# Swapping side chains in a minibinder for an Mth938-like protein

The target is an Mth938-like domain-containing protein from unclassified Rickettsiales.

Target sequence: MLPLCFFFLNLIEKKKTRSKLQIEFENIENNLFINSYDSGYVIINKKKFRNLISINGNKIVQYDKPNNIYKNTFLDNLIKNADETKKKDLILFGTGVSVLNIPEEIKSFFYKNSVKFEIMNSLAAYKTYNILLHESRNFVSIIKVL

Starting binder: SFTDADLAGKSPEEKEKIRKELEAFSKIREAVKNSESMDELREKVKPVEKELVEIYKEDGFKNVSIYFDDDGEKGKEELGRITYEIMKDLVN

Computed backbone of the complex, before any changes:
């Protein structure tokens, strides 16, 4: 029997897709503080979140497996949707154990569209996220959970 | 079966929640295994979304939606559309 795992996905490799599961959680209120964290998860409200998460307002998306944070289609769509992207004050990246620099193409897009971003390891990102949320900043976070 | 360590010290209510979670994710796993298209997969997971809403409403979440990021065009387009709508809603 497999241990208790929050998400487990068997992918069938053939002509079928290599699907990676994403589950979006929509909060009742806009205050999604990271209440605590431990190895492998963060707790928001009363739930453990794992792997890779993006948080935007009252919505959290959890991705099934840790991915390269910069290969996520969410990020590709931020790049393609310049008008909506430049309405954000900040995009916060938590890149895991160590800082993983954002590709130059993505930096150039954010700079060109006056989109601010901050890149830090995920532990620092947890703390910064709560600070920005307390300040009522208009921001999006993409965090690889440690 | 679960290990005793996975369930040790948990109340009957917590054990039941864990059981429901595992059943729901098993249904998702089977849907991925048995579906031949993204449209079929989405239809099979719709009732599982309702199960997840019931499980997680006590954790403060009013809705839960299941999406798949894949190498196919439909998966990428669907995730991109949802991300765009989330961003758009926050601006308005």
């Amino acid at each position: 029997m497999l241990p208790l795992c929050f998400f487990f996905l068997n992918l069938i490799e053939k002509k079928k897709t290599r699907s990676k599961l994403q589950i979006e959680f929509e909060n009742i209120e806009n205050n999604l503080f990271i209440n605590s964290y431990d190895s492998g998860y963060v707790i928001i409200n009363k739930k453990k979140f794992r792997n890779l998460i993006s948080i935007n307002g009252n919505k959290i998306v959890q991705y099934d497996k840790p991915n390269n944070i910069y290969k996520n289609t969410f990020l590709d769509n931020l790049i393609k949707n310049a008008d909506e992207t430049k309405k954000k004050d900040l995009i916060l990246f938590g890149t895991g154990v160590s800082v993983l620099n954002i590709p130059e193409e993505i930096k150039s897009f954010f700079y060109k569209n006056s989109v601010k971003f901050e890149i830090m390891n995920s532990l620092a990102a947890y703390k910064t996220y709560n600070i920005l949320l307390h300040e009522s900043r208009n921001f999006v976070s993409i965090i690889k959970v440690l | 079966s679960f290990t005793d360590a996975d369930l040790a010290g948990k109340s009957p209510e917590e054990k039941e929640k864990i059981r429901k979670e595992l059943e729901a994710f098993s249904k998702i796993r089977e849907a991925v295994k048995n579906s031949e298209s993204m449209d079929e997969l989405r239809e099979k997971v719709k009732p599982v979304e309702k199960e997840l809403v019931e499980i997680y409403k006590e954790d403060g979440f009013k809705n839960v939606s299941i999406y798949f990021d894949d190498d196919g065009e439909k998966g990428k387009e669907e995730l991109g559309r949802i991300t765009y709508e989330i961003m758009k809603d926050l601006v308005n």

All structures and binding effects here are computed rather than measured, and they may be mistaken.

## Tyr56→His

Does binding survive Tyr56→His, in the binder's second helix, intact? No, it is predicted to weaken. Tyrosine rests against target Phe25 and Lys47, whereas the histidine variant has no reliable placement on the target. The smaller, more polar ring may cover that patch poorly. The starting design remains the template, the best design so far.

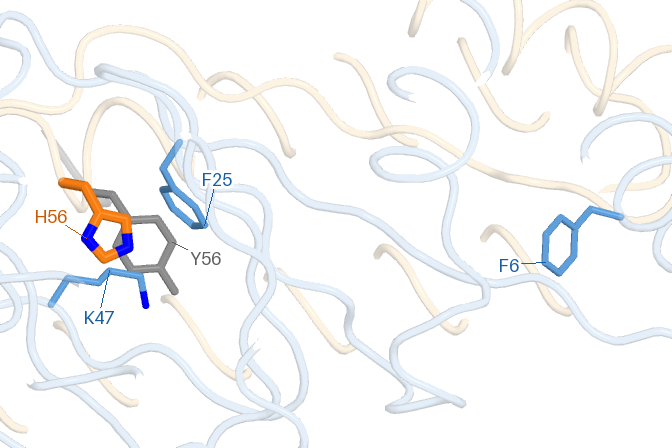
Tyr56→His, with the old side chain in gray, the new one in orange, and target Phe6, Phe25 and Lys47 in blue. Dashes in these pictures mark polar contacts in a single prediction; some don't hold up in repeat predictions, and the text doesn't count them.

## Leu41→Met

What consequence does Leu41→Met have for binding? Essentially none is predicted. Neither residue keeps a contact with the target from this spot in the second helix, and although the binder shifts, the template keeps leucine.

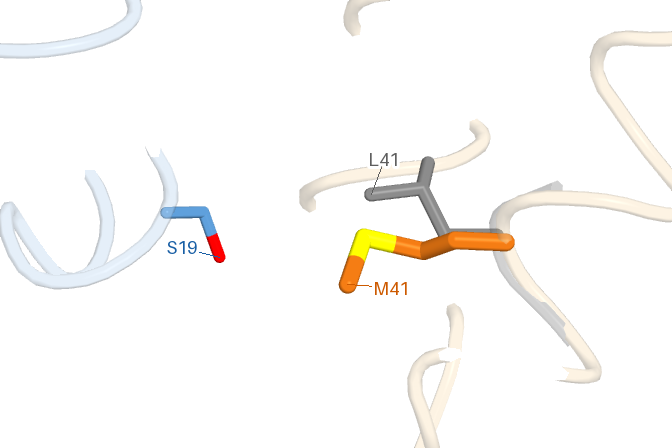
Leu41→Met, shown with target Ser19.

## Arg29→Ala

Is binding better after Arg29→Ala, or not? It is predicted to be worse, so arginine stays. This first-helix residue has no steady partner on the target, yet trimming it leaves the docking uncertain. The contacts do not explain why.

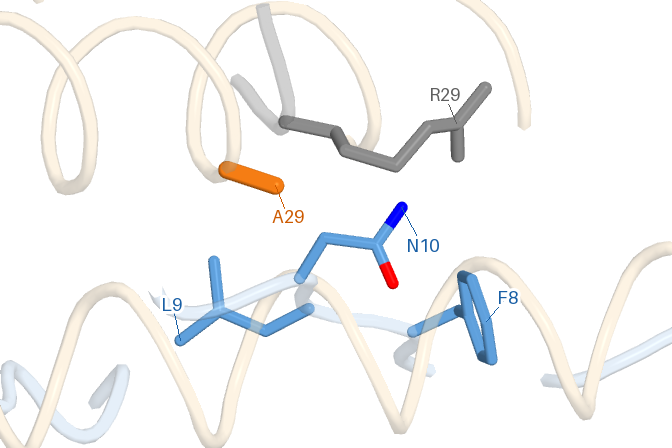
Arg29→Ala laid onto the template's pose, with target Phe8, Leu9 and Asn10.

## Arg29→Lys

Does the Arg29→Lys variant bind less well than the template? Yes, in the prediction, and the docking is again uncertain. Lysine preserves the positive charge, so charge alone seems insufficient. Arginine stays, and may help hold the binder's own fold together.

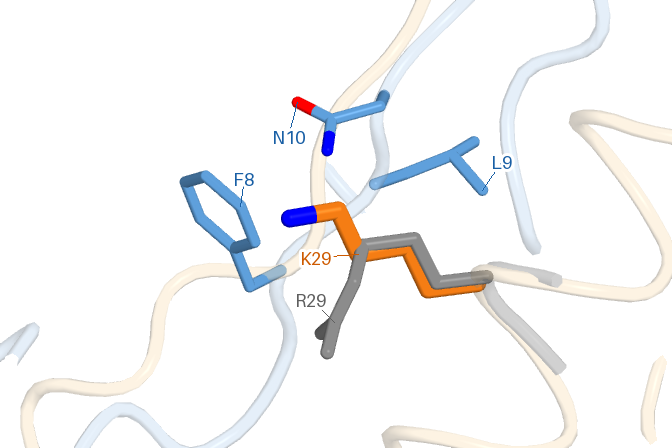
Arg29→Lys laid onto the template's pose, with target Phe8, Leu9 and Asn10.

## Lys62→Asp

Does binding survive Lys62→Asp, in the binder's strand, intact? Yes, and it is predicted to improve. Lysine forms a salt bridge with target Glu26 and leans on target Ile28. Aspartate, in a different overall pose, gives up the bridge but retains the backbone pairing with Glu26 and the contact with Ile28.

It also hydrogen bonds to the backbone of Ile28. A short carboxylate is well suited to accepting a bond from a backbone amide, which may be worth more here than the salt bridge. Asp62 joins the template.

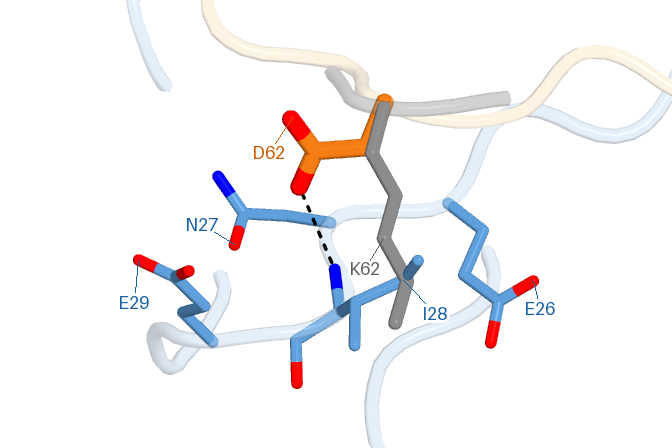
Lys62→Asp, with target Glu26, Asn27, Ile28 and Glu29.

## Asn92→Ser

What does Asn92→Ser do to binding? Predicted binding is about the same. The binder's last residue has no lasting target contact in either form. A shifted pose brings binder Phe2 against target Met1 without evident benefit, and the swap is set aside.

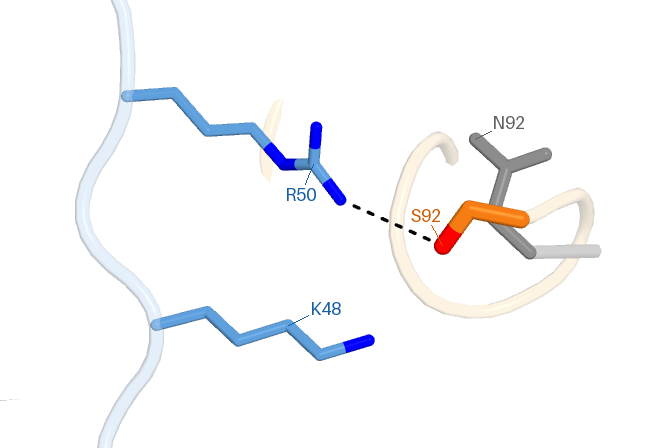
Asn92→Ser with target Lys48 and Arg50, the old binder laid onto the new pose.

## Gly75→Pro

Is binding better after Gly75→Pro? No, it is expected to be much the same. Neither residue engages the target from this third-helix position. As the pose shifts, binder Leu22 meets target Leu4 and Phe7, and binder Phe25 meets target Phe8, but these contacts appear to add little. Glycine stays.

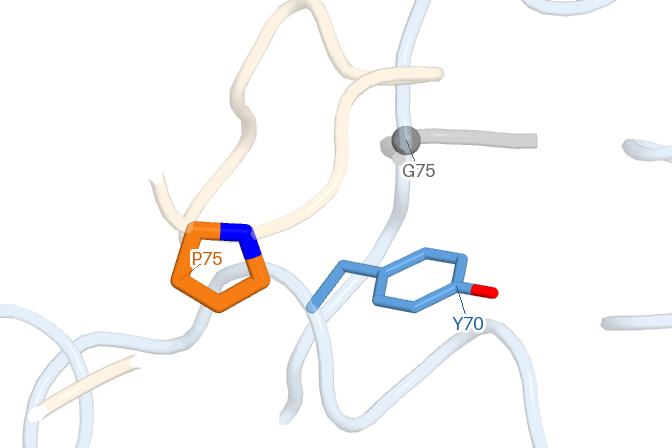
Gly75→Pro with target Tyr70, the old binder laid onto the new pose.

## Phe61→Met

Does the Phe61→Met variant bind less well than the template? Yes, its modelled binding is weaker. From the loop before the binder's strand, phenylalanine nestles among target Phe25, Glu26, Ile44, Asn45, Lys47 and Phe49. Methionine reaches all but Glu26 in a shifted pose. A flexible chain probably fits this partly aromatic pocket less snugly than a flat ring, and Phe61 stays.

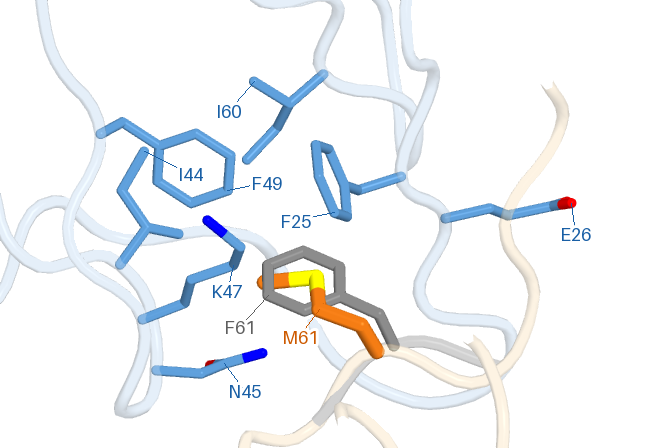
Phe61→Met among target residues including Phe25, Glu26, Ile44 and Phe49.

## Gly72→Asp

Does binding survive Gly72→Asp intact? Yes, it is predicted to hold about level. The pose shifts, but this binder loop position has no steady target contact with or without the added charge. The template is unchanged.

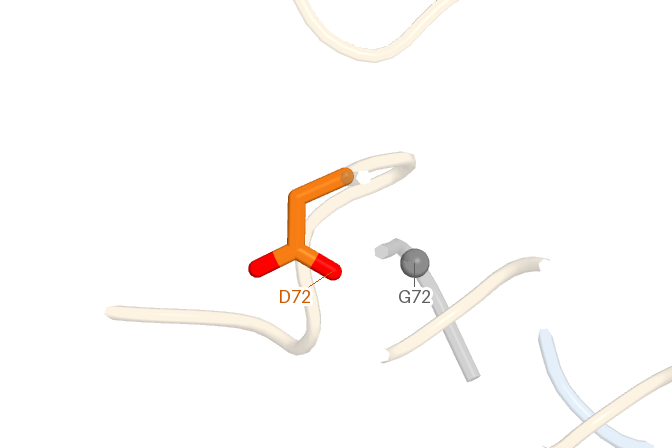
Gly72→Asp, the old binder laid onto the new pose, with no target residue close enough to draw.

## Asp62→Leu

What consequence does Asp62→Leu have for binding? Predicted binding becomes far weaker, and no trustworthy pose emerges. Leucine might seem a natural neighbor for target Ile28, but its side chain cannot hydrogen bond to that residue's backbone. Taken with the lysine result, this suggests a preference for a short polar acceptor. Asp62 stays.

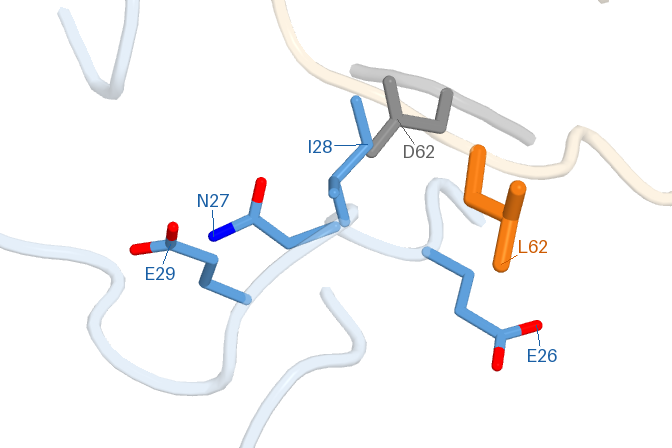
Asp62→Leu, with target Glu26, Asn27, Ile28 and Glu29.

## Tyr56→His alongside Asp62

Is binding better after Tyr56→His now that the template carries Asp62? No, it is again predicted to be worse. This time histidine touches target Phe25 and Lys47, as tyrosine does, but the binder shifts. Its Phe61, Glu78 and Ile82 reach target Ile60, Phe109 and Ile106 respectively, while its Asp69 stops resting on target Lys20. Tyrosine's larger ring probably seats the binder better, and it is retained.

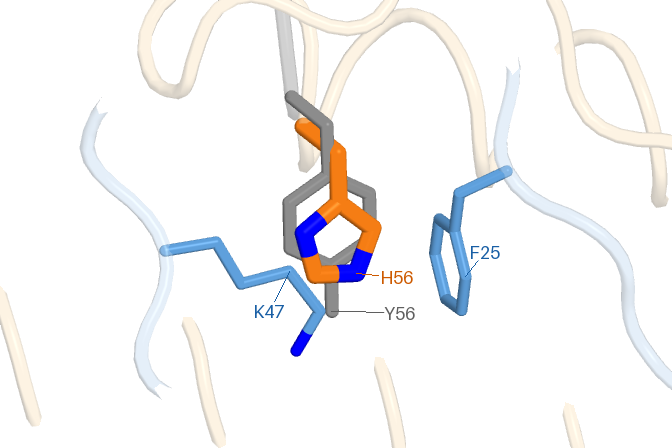
Tyr56→His, with target Phe25 and Lys47.

## Lys74→Tyr

Does the Lys74→Tyr variant bind less well than the template? No, it is computed to bind about as well. The pose moves, but neither side chain finds a regular target partner from this third-helix position. Lysine stays.

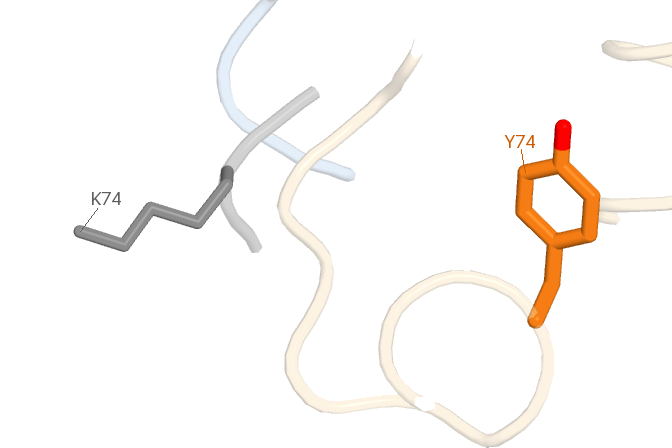
Lys74→Tyr, the old binder laid onto the new pose, with no target residue close enough to draw.

## Phe61→Tyr

Does binding survive Phe61→Tyr intact? No, it weakens in the prediction. Tyrosine keeps most of phenylalanine's neighbors, reaches target Ile60, and trades packing against target Ile44 for a hydrogen bond to its backbone. That bond may not repay the cost of fitting a hydroxyl into a largely greasy pocket and shifting the pose. The template keeps Phe61.

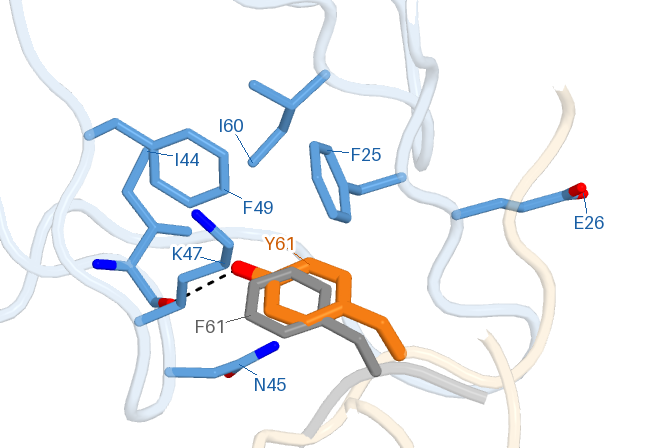
Phe61→Tyr among target residues including Phe25, Ile44, Phe49 and Ile60.

## Lys88→Gln

What does Lys88→Gln, in the third helix, do to binding? Predicted binding becomes stronger. Lysine has no steady target contact, and glutamine only grazes target Arg50, while a shift lets binder Glu85 hydrogen bond to target Gln62. Removing a positive charge near the arginine may ease repulsion. Gln88 joins the template.

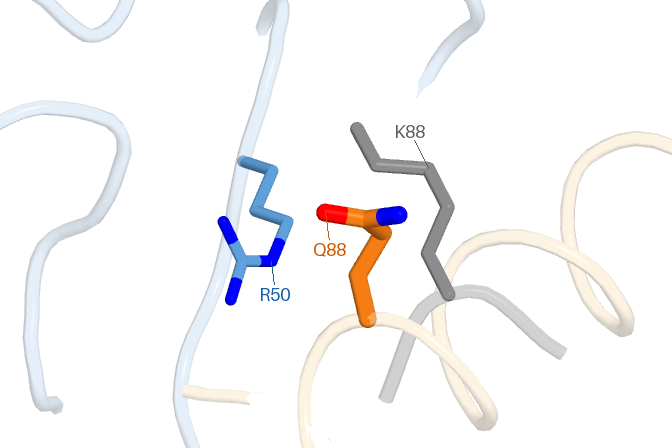
Lys88→Gln, shown with target Arg50.

## Ile66→Ala

Is binding better after Ile66→Ala, or not? It is predicted to be far worse. Isoleucine lies against target Leu21 from the binder's strand, and with alanine the binder cannot be placed with confidence. Alanine offers less hydrophobic surface and is a poorer strand former, so both effects may contribute. Ile66 stays.

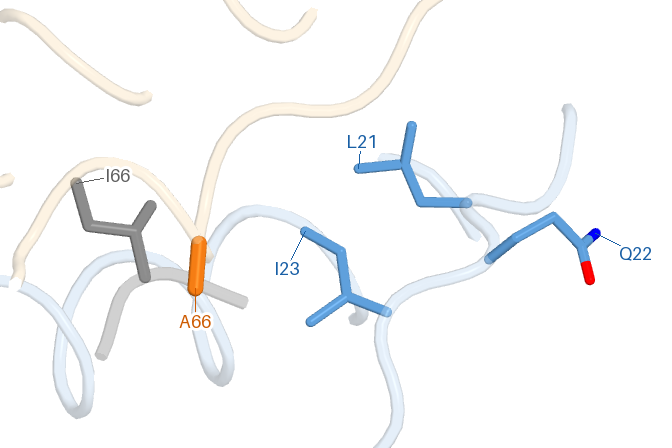
Ile66→Ala, with target Leu21, Gln22 and Ile23.

## Glu85→Asp

Does the Glu85→Asp variant bind less well than the template? No, it is predicted to bind far better. From the third helix, glutamate touches target Arg50 and hydrogen bonds to target Asn51 and Gln62. The shorter aspartate keeps no steady target contact.

Elsewhere, binder Phe61 gains target Ile60, binder Ile66 gains target Ile23, and binder Asp71 forms a salt bridge with target Lys20. Binder Lys74, Glu78 and Arg81 let go of target Lys20, Leu21 and Asp64 respectively. Releasing the helix may let the strand and its flanking loops settle more closely. Asp85 joins the template.

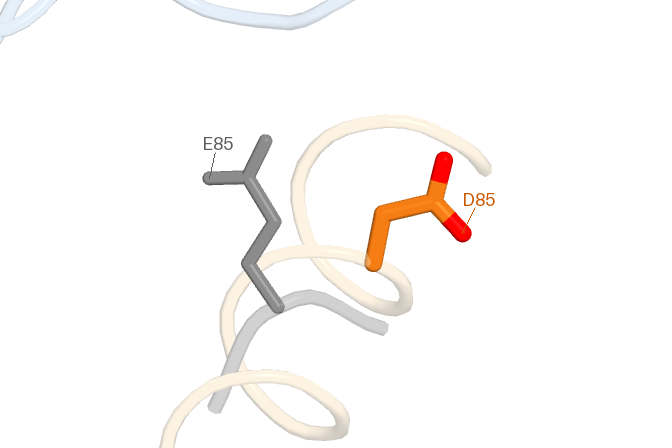
Glu85→Asp, the old binder laid onto the new pose, with no target residue close enough to draw.

## Asn63→Met

Does binding survive Asn63→Met, in the binder's strand, intact? No, predicted binding weakens sharply. Methionine preserves the backbone pairing with target Glu26 but replaces asparagine's side-chain hydrogen bond to it with packing against Glu26 and target Ile28. Binder Asp62 gains target Asn27, yet binder Ile66 loses target Leu21 and Ile23, and binder Glu78 loses target Lys20. The polar bond may help keep the whole strand seated, and Asn63 stays.

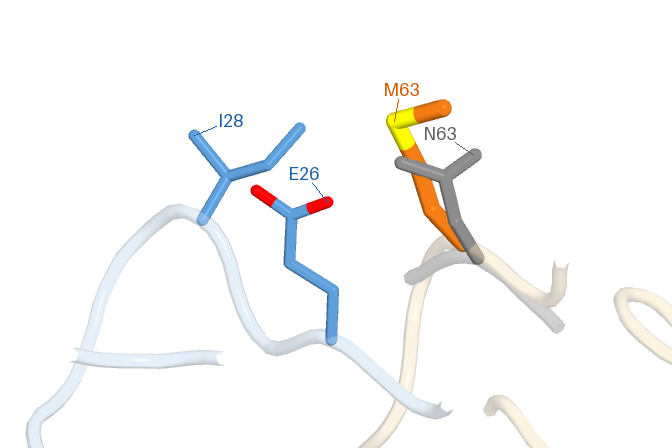
Asn63→Met, with target Glu26 and Ile28.

## The resulting design

The best design carries Lys62→Asp, Lys88→Gln and Glu85→Asp. It has a confidently modelled interface and is predicted to bind far better than the start.

Final binder: SFTDADLAGKSPEEKEKIRKELEAFSKIREAVKNSESMDELREKVKPVEKELVEIYKEDGFDNVSIYFDDDGEKGKEELGRITYDIMQDLVN

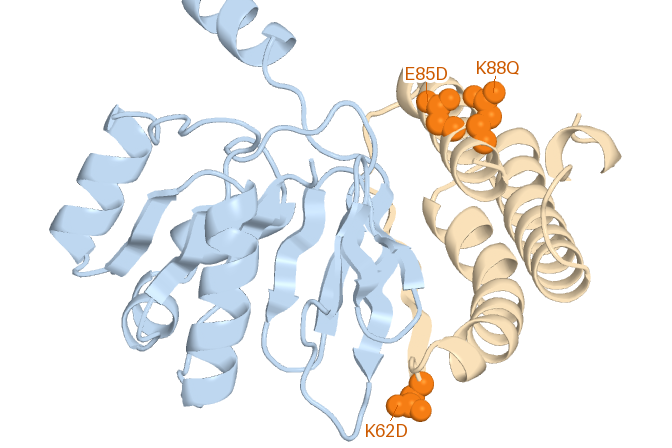
The final complex, with the target in pale blue, the binder in pale orange, and the side chains that differ from the start as orange spheres.

## What this target wants from a binder

The predictions favor a binder strand that pairs its backbone with target Gln22, Glu24 and Glu26. At one end, short polar side chains do best: binder Asp62 bonds to the backbone of target Ile28, and binder Asn63 to target Glu26. Farther along, the branched hydrophobic side chain of binder Ile66 covers target Leu21 and Ile23, and the acidic binder Asp71 meets target Lys20.

Beside the strand, they favor aromatic rings, with binder Phe61 in the pocket around target Phe25, Ile44 and Phe49, and binder Tyr56 against target Phe25 and Lys47. In the binder's third helix, neutral Gln88 and short Asp85 are preferred despite making little or no contact.

The predictions argue against hydrophobic replacements at binder positions 62 and 63, smaller residues at 56 and 66, methionine or tyrosine at 61, and replacing Arg29. Extra contacts at the periphery are no guarantee of improvement, and the fit of the strand and aromatic pocket appears to matter more.